Substitutions at a Helix-Led Interface: A Minibinder Against a Suppressor of Fused Domain Protein

The target was a suppressor of fused domain protein from Myxococcaceae; the chain shown may be one domain of it. The binder was a minibinder of 71 residues. Both the structures and the verdicts on binding below were computed from predicted models, not measured at the bench.

Target sequence: MHMNISTHLESILGSIERGCSASGAPTGVQGCRFRDQPDTSATTYATLGLSHHVLRLKGAREVRQELLLSVQASQARDELAGTLFEVATRMLQDHRALLRGEVVHLGGPILHGTEATALYASSPVLFPESLATFSSTTPPTVFVWLFPVLPSEVRFIVAHGWSAFEGLLERNAPDLLDLHRAPIV
Starting binder sequence: MWRLYDLLRRLLEAGEKVVFRIPADDDDDDDDAARAVAAMYWLLMDYDEDDRLRMRERRDGDATVYELELV

The two are predicted to dock like this:
């Protein structure tokens, strides 16, 4: 009768390639990964279960969220699910929704040998529009796409705002799936 | 960005009121309803920090009508 969120994800992203175990998962939150998403060069990690929690917006408005992180397939490591668990843990400290333009600082590099220590929260613009929400939950579940940002980019976002940063992304079109990409500022 | 989101954002920034009508039992044609829900919730999130976006809802028969406006 009701499609659950894992079925929703699979209808758009294909079958779950595998579940991902990593330390630090909040209670009831699991990780999984999808092959060839958002395109054949990439792997996408997702949370399942964060959407069991209602998250706050201003004005007594509420939303549910799940998180996505995409990387070049050759760079995929299942400990990346732990990165998502770290973000989810922070979100569940005060049950506040993660907004576009927010920068989440991690406790260290995303993977050993990479420079980025922070993630930028965005709408899932590289995916089909149908992934943007799952409306069978009340309130609806919104999918938030996280991508690594470098220290100079974080400083730019703080100084100039997320709208200006997204303008730079459009002009520079960096490979946001490349964990070794150079900063665009 | 999604076309519908961008159109609605531009209308709201121009001072227009945006109205969605979502029937209670419309799970057979969920492309349009899903796009509207997605756009509405991303607008709510994107304008949340400044608290500029007002959303009002009312019932109209078996449908819910959402009205969006920037203040």
């Amino acid at each position: 009768m009701h499609m659950n969120i894992s079925t929703h994800l699979e209808s758009i992203l294909g079958s779950i390639e595998r579940g991902c175990s990593a330390s630090g998962a909040p209670t009831g939150v699991q990780g999984c990964r999808f092959r060839d998403q958002p395109d054949t060069s990439a792997t996408t990690y997702a949370t399942l279960g964060l959407s069991h929690h209602v998250l706050r917006l201003k004005g007594a408005r509420e939303v549910r969220q799940e998180l996505l992180l995409s990387v070049q397939a050759s760079q995929a490591r299942d400990e990346l699910a732990g990165t998502l668990f770290e973000v989810a843990t922070r979100m569940l400290q005060d049950h506040r929704a993660l907004l576009r333009g927010e920068v989440v600082h991690l406790g260290g590099p995303i993977l050993h040998g990479t420079e980025a220590t922070a993630l930028y929260a965005s709408s899932p613009v590289l995916f089909p529009e149908s992934l943007a929400t799952f409306s069978s939950t009340t309130p609806p579940t919104v999918f938030v796409w996280l991508f690594p940002v470098l220290p100079s980019e974080v400083r730019f976002i703080v100084a100039h705002g997320w709208s200006a940063f997204e303008g730079l992304l459009e002009r520079n079109a960096p490979d946001l799936l490349d964990l070794h990409r150079a900063p665009i500022v | 960005m999604w076309r519908l989101y961008d159109l609605l954002r531009r209308l709201l920034e121009a001072g227009e009121k945006v109205v969605f009508r979502i029937p209670a039992d419309d799970d057979d044609d969920d492309d349009d309803a899903a796009r509207a829900v997605a756009a509405m919730y991303w607008l709510l999130m994107d304008y949340d920090e400044d608290d500029r976006l007002r959303m009002r809802e009312r019932r109209d028969g078996d449908a819910t009508v959402y009205e969006l406006e920037l203040v």

The site on the target combined several surfaces. Leu57, Leu99 and Val142 formed a greasy patch, with the positively charged Lys58, Arg61 and Arg100 nearby. Further along lay Ser123, Pro124, the acidic Glu129, and a stretch from Ser130 to Ser135 with exposed backbone. The binder met this site mainly through its second helix, which carried Arg35, Val37, Ala38, Tyr41, Trp42, Leu44, Met45 and Asp46. Trp2, near the binder's start, and Asp48 and Glu49, in the loop after the helix, added contacts at the edges. Each mutant below was built on the template, meaning the best design so far.

1. The first mutant carried two substitutions, tryptophan 2 to phenylalanine and valine 37 to isoleucine. In the template, Trp2 packed on the target's Ser123, Pro124, Glu129 and Ala132, while Val37 packed on its Pro140. Predicted affinity rose, and the mutant became the new template. Phe2 kept only Glu129 and Ala132, whereas Ile37 held Pro140 and added Ser135. The longer greasy side chain at 37 may have helped, but the two changes were not separated.

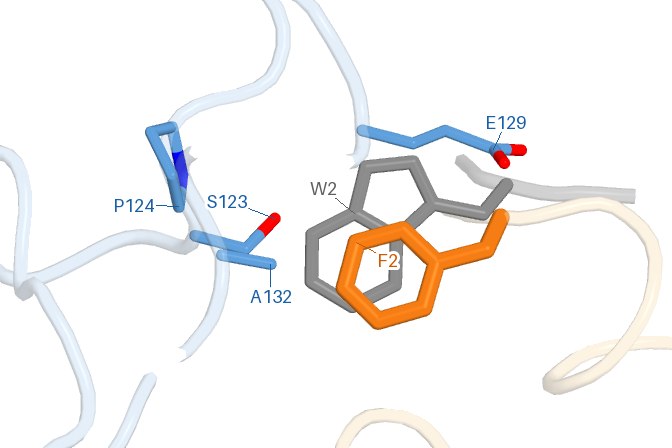
Tryptophan 2 (gray) to phenylalanine (orange), beside the target's Ser123, Pro124, Glu129 and Ala132 (blue). Each close-up shows one of several predicted models, with close polar atoms joined by dashes; only those that persist from model to model count as bonds in the text.

2. Next came isoleucine 37 to glutamate, leucine 44 to alanine and aspartate 46 to glutamate. Ile37 packed on the target's Ser135 and Pro140, Leu44 on Arg61, and Asp46 on Arg100 and Trp162, with a salt bridge to Arg100. The combination was expected to reduce affinity greatly, so the template stood. The modelled complex was too uncertain for new contacts to be read. A charge at 37 and a shortened side chain at 44 both sacrificed greasy contact, a likely but unproven cause.

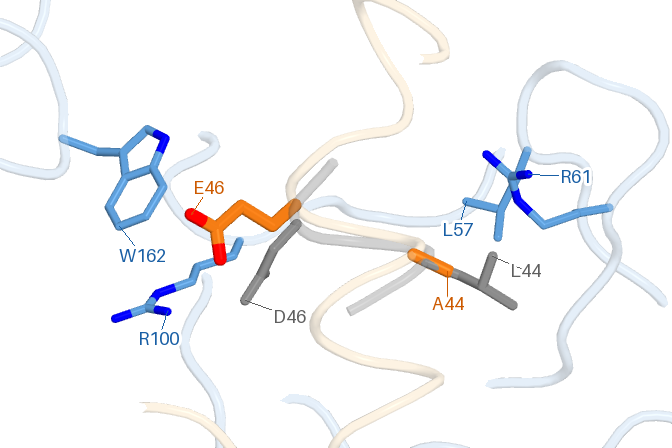
Aspartate 46 to glutamate and leucine 44 to alanine, near the target's Leu57, Arg61, Arg100 and Trp162.

3. This mutant combined arginine 35 to serine, alanine 38 to valine and glutamate 49 to glutamine. Arg35 formed a salt bridge with the target's Glu129, Ala38 packed on Thr133, and Glu49 used its backbone to hydrogen-bond Lys58. Predicted affinity fell steeply, and the template was kept. No trustworthy set of new contacts emerged. Serine cannot replace arginine's positive charge opposite Glu129, which may explain part of the loss.

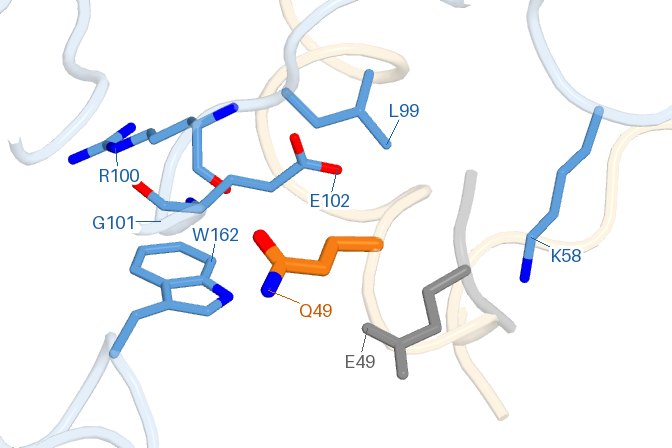
Glutamate 49 to glutamine, near the target's Lys58, Leu99 and Arg100.

4. Two acidic loop residues were altered: aspartate 29 to asparagine and aspartate 48 to alanine. Asp29 had no steady contact with the target. Asp48 packed on the target's Leu57, Lys58 and Leu99, and its side chain hydrogen-bonded the backbone of Lys58. Predicted affinity fell, leaving the template unchanged. Ala48 still packed on Leu99 but lost the rest, and Asn29 gained nothing. The lost polar contact with Lys58 may have contributed.

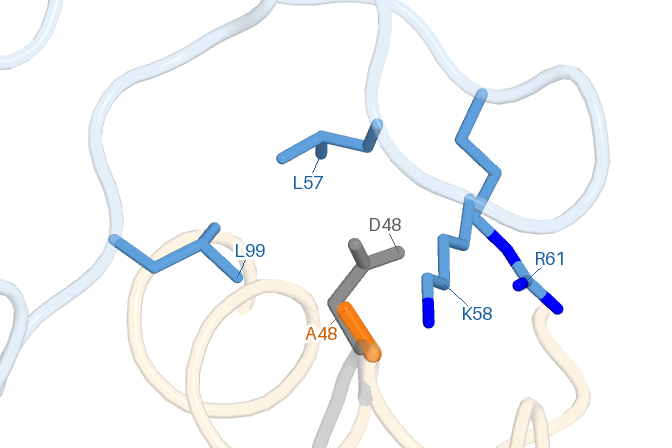
Aspartate 48 to alanine, near the target's Leu57, Lys58, Arg61 and Leu99.

5. Here aspartate 28 became proline and alanine 38 became glycine. Asp28 made no steady contact with the target, and Ala38 packed on its Thr133. Predicted affinity was essentially unchanged, and the template was retained. Pro28 also stayed clear of the target, while Gly38 only grazed Thr133. The methyl group removed at 38 was small, so its contact was probably worth little.

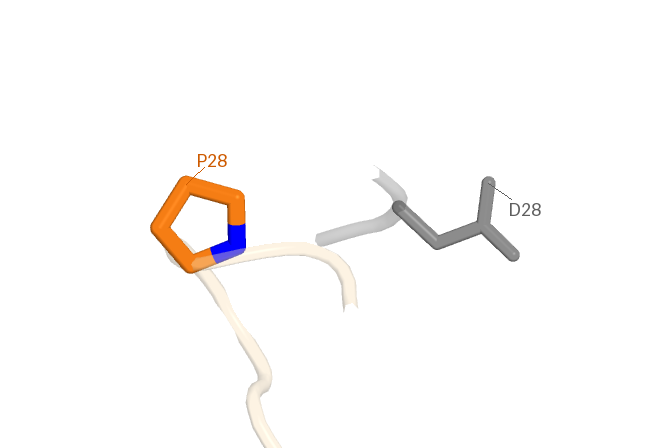
Aspartate 28 to proline, with no target residue close enough to be drawn.

6. Arginine 3 to serine was paired with aspartate 46 to asparagine. Arg3 made only slight contact with the target's Glu129; Asp46 packed on Arg100 and Trp162 and formed a salt bridge with Arg100. A large drop in predicted affinity followed, and the template remained in place. The new interface could not be modelled with confidence. Asparagine is neutral and cannot form that salt bridge, a plausible reason, although serine 3 was changed alongside it.

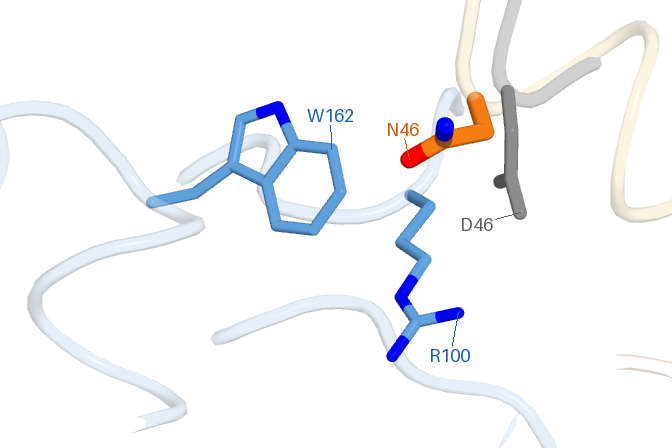
Aspartate 46 to asparagine, beside the target's Arg100 and Trp162.

7. Alanine 38 to leucine was joined by glutamate 49 to asparagine. As before, Ala38 packed on the target's Thr133, and the backbone of Glu49 hydrogen-bonded Lys58. The pair was expected to reduce affinity severely; the template did not change. Again the model gave no dependable contacts. Leucine is much bulkier than alanine and may not have fitted against Thr133, but the change at 49 clouds the case.

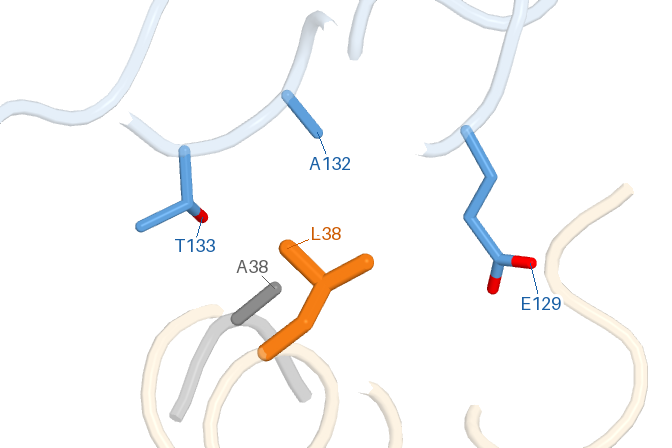
Alanine 38 to leucine, near the target's Glu129, Ala132 and Thr133.

8. Three substitutions came together: methionine 1 to glutamine, tryptophan 42 to histidine and aspartate 51 to serine. Met1 packed on the target's Arg100 and Ser123, Trp42 on Ser122, Ser123, Pro124 and Val142, and Asp51 lightly touched Arg61. Predicted affinity fell sharply, and the template was kept. His42 packed only on Ala132, Gln1 moved to Val125, and Ser51 brushed Lys58; Leu44 gained packing on Leu57. Histidine is smaller and more polar than tryptophan, which probably cost greasy contact.

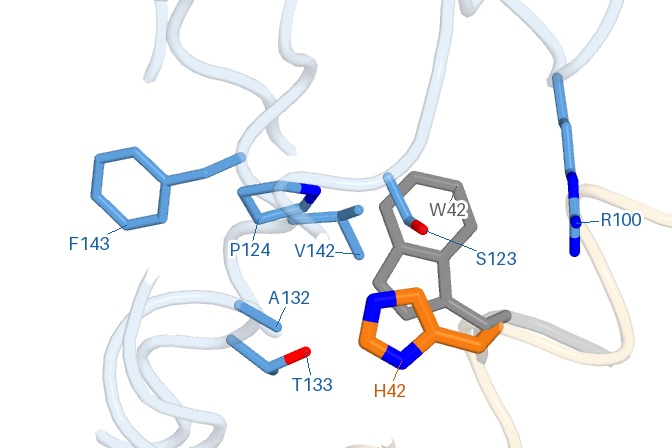
Tryptophan 42 to histidine, near the target's Ser123, Pro124, Ala132 and Val142.

9. Alanine 34 to asparagine was combined with alanine 38 to glycine and aspartate 48 to alanine. Ala34 lightly touched the target's Thr133 and Ser135, Ala38 packed on Thr133, and Asp48 contacted Leu57, Lys58 and Leu99. Predicted affinity rose, and this mutant became the template. The Asn34 side chain hydrogen-bonded the backbone of Ser130, Thr133 and Ser135, and also the side chain of Ser135. Gly38 and Ala48 kept only faint contacts, while Phe2 added packing on Ser123 and Arg35 packed on Glu129. Asparagine's polar amide probably suited this exposed backbone, and its gains may have outweighed the losses at 48.

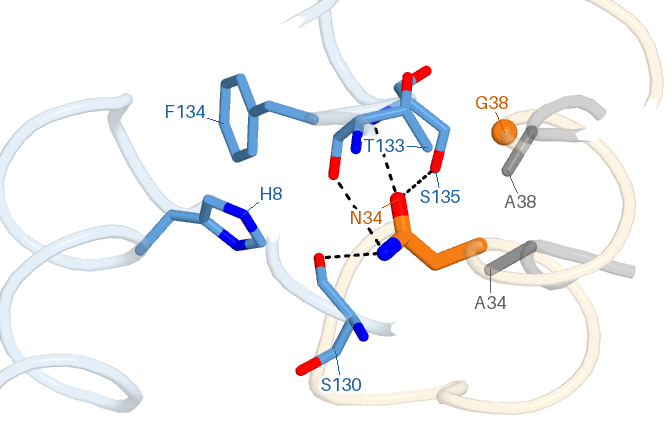
Alanine 34 to asparagine and alanine 38 to glycine, near the target's Ser130, Thr133 and Ser135.

10. Aspartate 26 to arginine accompanied methionine 45 to glutamate. Asp26 slightly touched the target's Met1, while Met45 packed on Leu57, Leu99 and Val142. The mutant was expected to reduce affinity greatly, so the template held. Its contacts could not be modelled reliably. Placing a negative charge against a greasy patch is the likelier fault, though arginine 26 was not tested apart.

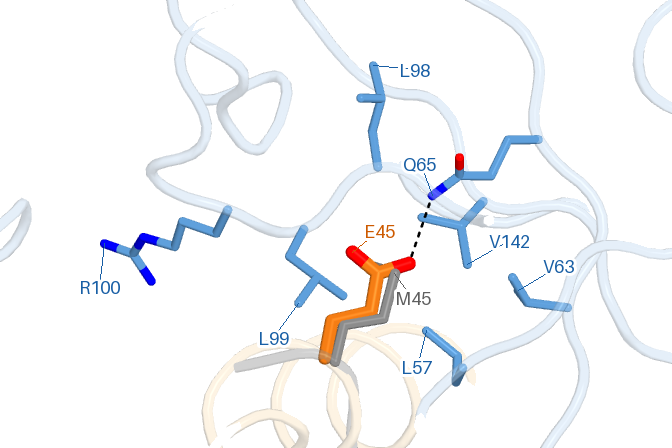
Methionine 45 to glutamate, near the target's Leu57, Leu99 and Val142.

11. The substitutions were phenylalanine 2 to lysine, asparagine 34 to glutamine and arginine 35 to aspartate. Phe2 packed on the target's Ser123, Glu129 and Ala132; Asn34 held its hydrogen bonds to the 130–135 stretch; Arg35 packed on Glu129. Predicted affinity fell heavily, and the template was unchanged. Lys2 kept only a backbone hydrogen bond to Glu129, Gln34 barely reached Ser135, and Asp35 lost steady contact. Aspartate shares Glu129's negative charge, so repulsion may have added to the lost packing and hydrogen bonds.

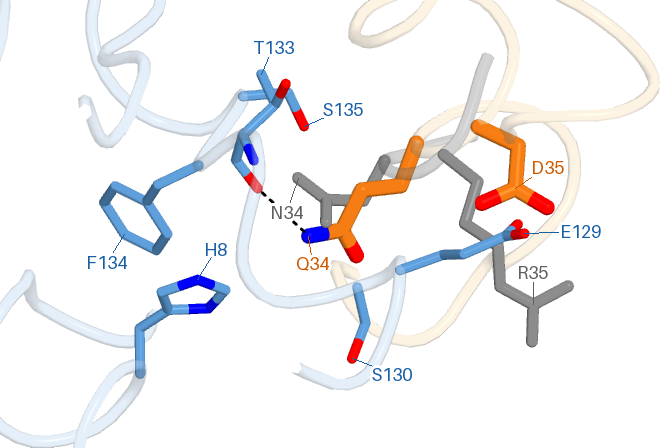
Asparagine 34 to glutamine and arginine 35 to aspartate, near the target's Glu129, Ser130, Thr133 and Ser135.

12. Aspartate 28 to proline returned, now with alanine 39 to isoleucine. Asp28 packed on the target's Met1 in this template; Ala39 made no steady contact. Predicted affinity dropped by a wide margin, and the template stayed. Pro28 grazed Ser136, Ile39 still met nothing, and Asn34 lost its hydrogen bond to the backbone of Ser130. Tyr5 gained a hydrogen bond to Arg100. The contacts do not fully explain so large a fall.

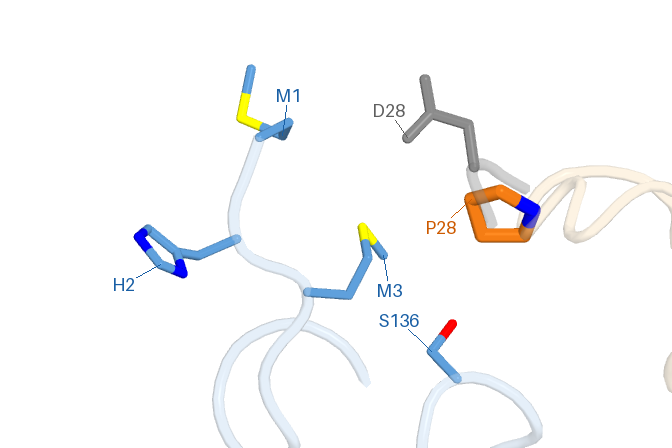
Aspartate 28 to proline, near the target's Met1, His2, Met3 and Ser136.

13. Arginine 35 to lysine was paired with methionine 55 to phenylalanine, on the binder's second strand. Arg35 packed on the target's Glu129 and Met55 on Arg61. Predicted affinity rose, and the mutant became the template. Lys35 still packed on Glu129. Phe55 packed on Arg61 and added a backbone hydrogen bond to it. Elsewhere, Asp31 hydrogen-bonded Ser130, and Leu44 gained packing on Leu57. Lysine preserved the positive charge, and phenylalanine offered a broader aromatic surface; their shares of the gain are unknown.

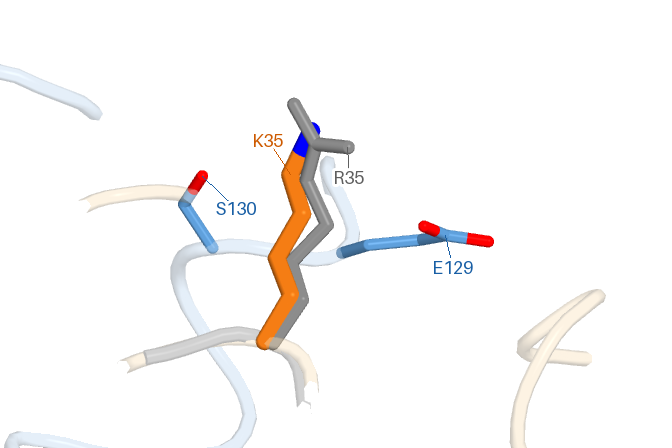
Arginine 35 to lysine, beside the target's Glu129 and Ser130.

14. This mutant had leucine 4 to methionine, tyrosine 5 to glutamate and aspartate 31 to alanine. Leu4 had no steady contact, Tyr5 lightly touched the target's Arg100, and Asp31 hydrogen-bonded Ser130. A steep fall in predicted affinity left the template in place. Glu5 formed a salt bridge with Arg100, and the backbone of Met4 hydrogen-bonded Glu129. However, Ala31 lost its contact, and Phe2 no longer packed on Ala132. Alanine cannot replace aspartate's side-chain hydrogen bond, one probable cost.

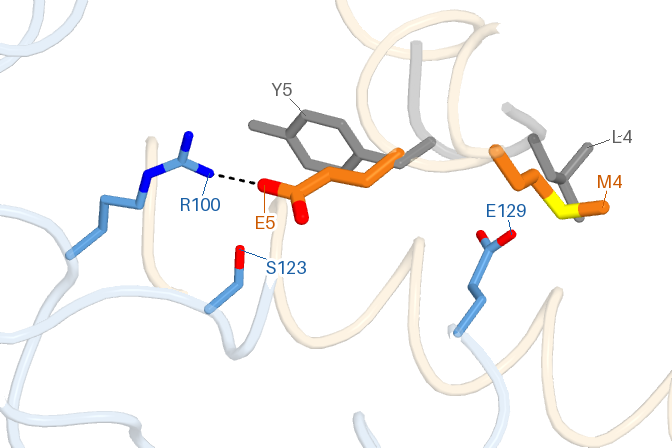
Tyrosine 5 to glutamate and leucine 4 to methionine, near the target's Arg100, Ser123 and Glu129.

15. Leucine 4 to methionine and tyrosine 5 to glutamate appeared again, this time with aspartate 29 to asparagine. Asp29 lightly touched the target's Met1 and Met3; positions 4 and 5 began as before. Predicted affinity fell, though less severely than in the preceding mutant, and the template was kept. The Glu5 salt bridge and Met4 backbone hydrogen bond reappeared, as did the loss of Phe2 packing on Ala132. Asn29 barely touched Met1 and His2. With Asp31 intact, the smaller fall hints that this residue mattered.

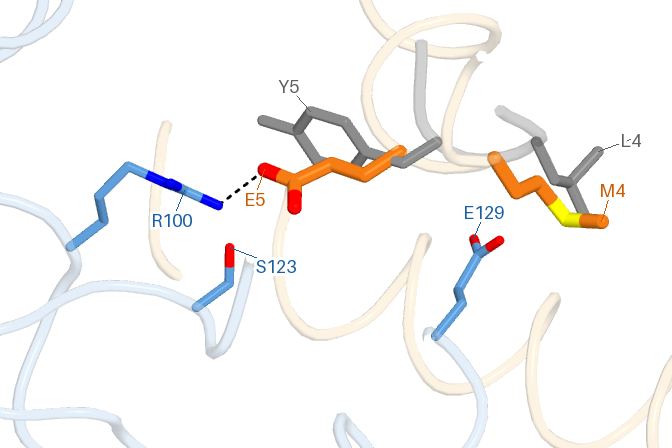
Tyrosine 5 to glutamate and leucine 4 to methionine, with the target's Arg100, Ser123 and Glu129.

16. Tyrosine 5 to glutamate and aspartate 29 to asparagine were then made without the change at 4. Tyr5 again only brushed the target's Arg100, and Asp29 its Met1 and Met3. This pair, too, was expected to reduce affinity, and the template stood. Glu5 gained its salt bridge with Arg100, but Asn29 lost steady contact and Phe2 lost Ala132. Since Asp46 already paired with Arg100, a second acid may have added little.

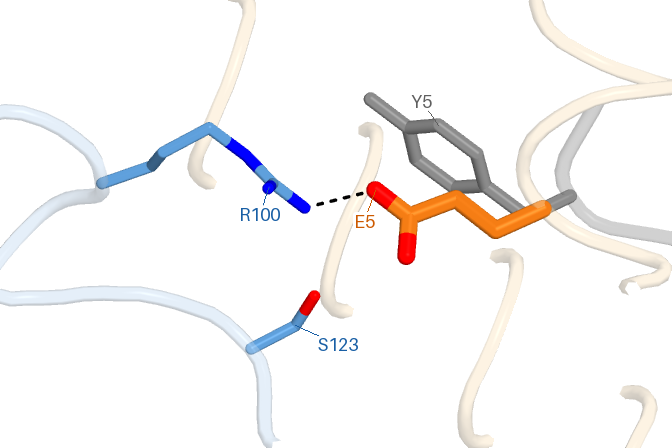
Tyrosine 5 to glutamate, near the target's Arg100 and Ser123.

The best design overall was therefore the thirteenth mutant, with predicted affinity far above that of the starting binder.

Best binder sequence: MFRLYDLLRRLLEAGEKVVFRIPADDDDDDDDANKAIGAMYWLLMDYAEDDRLRFRERRDGDATVYELELV

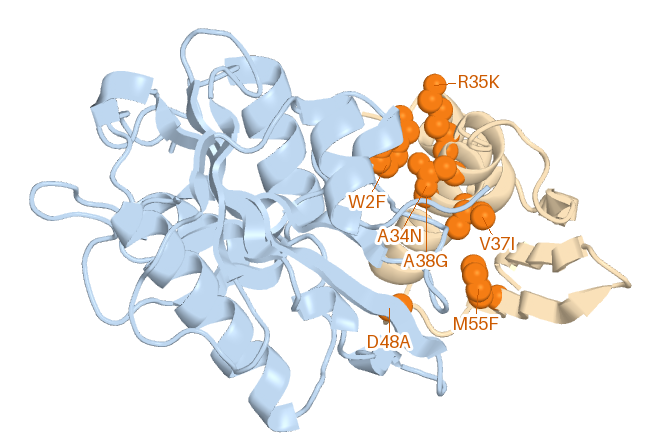
The whole complex, target pale blue and binder pale orange, with side chains that differ from the start shown as orange spheres.

What this target wants, as far as the predictions show, is a greasy helix face framed by well-placed polar and charged groups. They favor large greasy side chains at 42 and 45, against the target's Pro124, Leu57, Leu99 and Val142; histidine at 42 and glutamate at 45 each appeared in a much weaker mutant. Isoleucine at 37 and leucine at 44 fit the same pattern. Asp46 is best left alone: both glutamate and asparagine there accompanied large losses, although never in isolation. Position 35 favors a positive charge facing Glu129, and position 34 favors asparagine, whose side chain reaches the backbone between Ser130 and Ser135; the longer glutamine lost that grip.

Position 38 should stay small. Glycine was tolerated, while valine and leucine came with steep falls, each alongside a change at 49. Phenylalanine serves at 2 and 55, and Asp31 is worth keeping for Ser130. Alanine at 48 sat in both a weaker and a stronger mutant, so its own effect is unsettled. Asparagine at 29 never appeared in an improved mutant, but was never tried alone. Finally, a new salt bridge is no guarantee: glutamate at 5 gained one with Arg100 in three mutants, and all three were predicted to bind less well.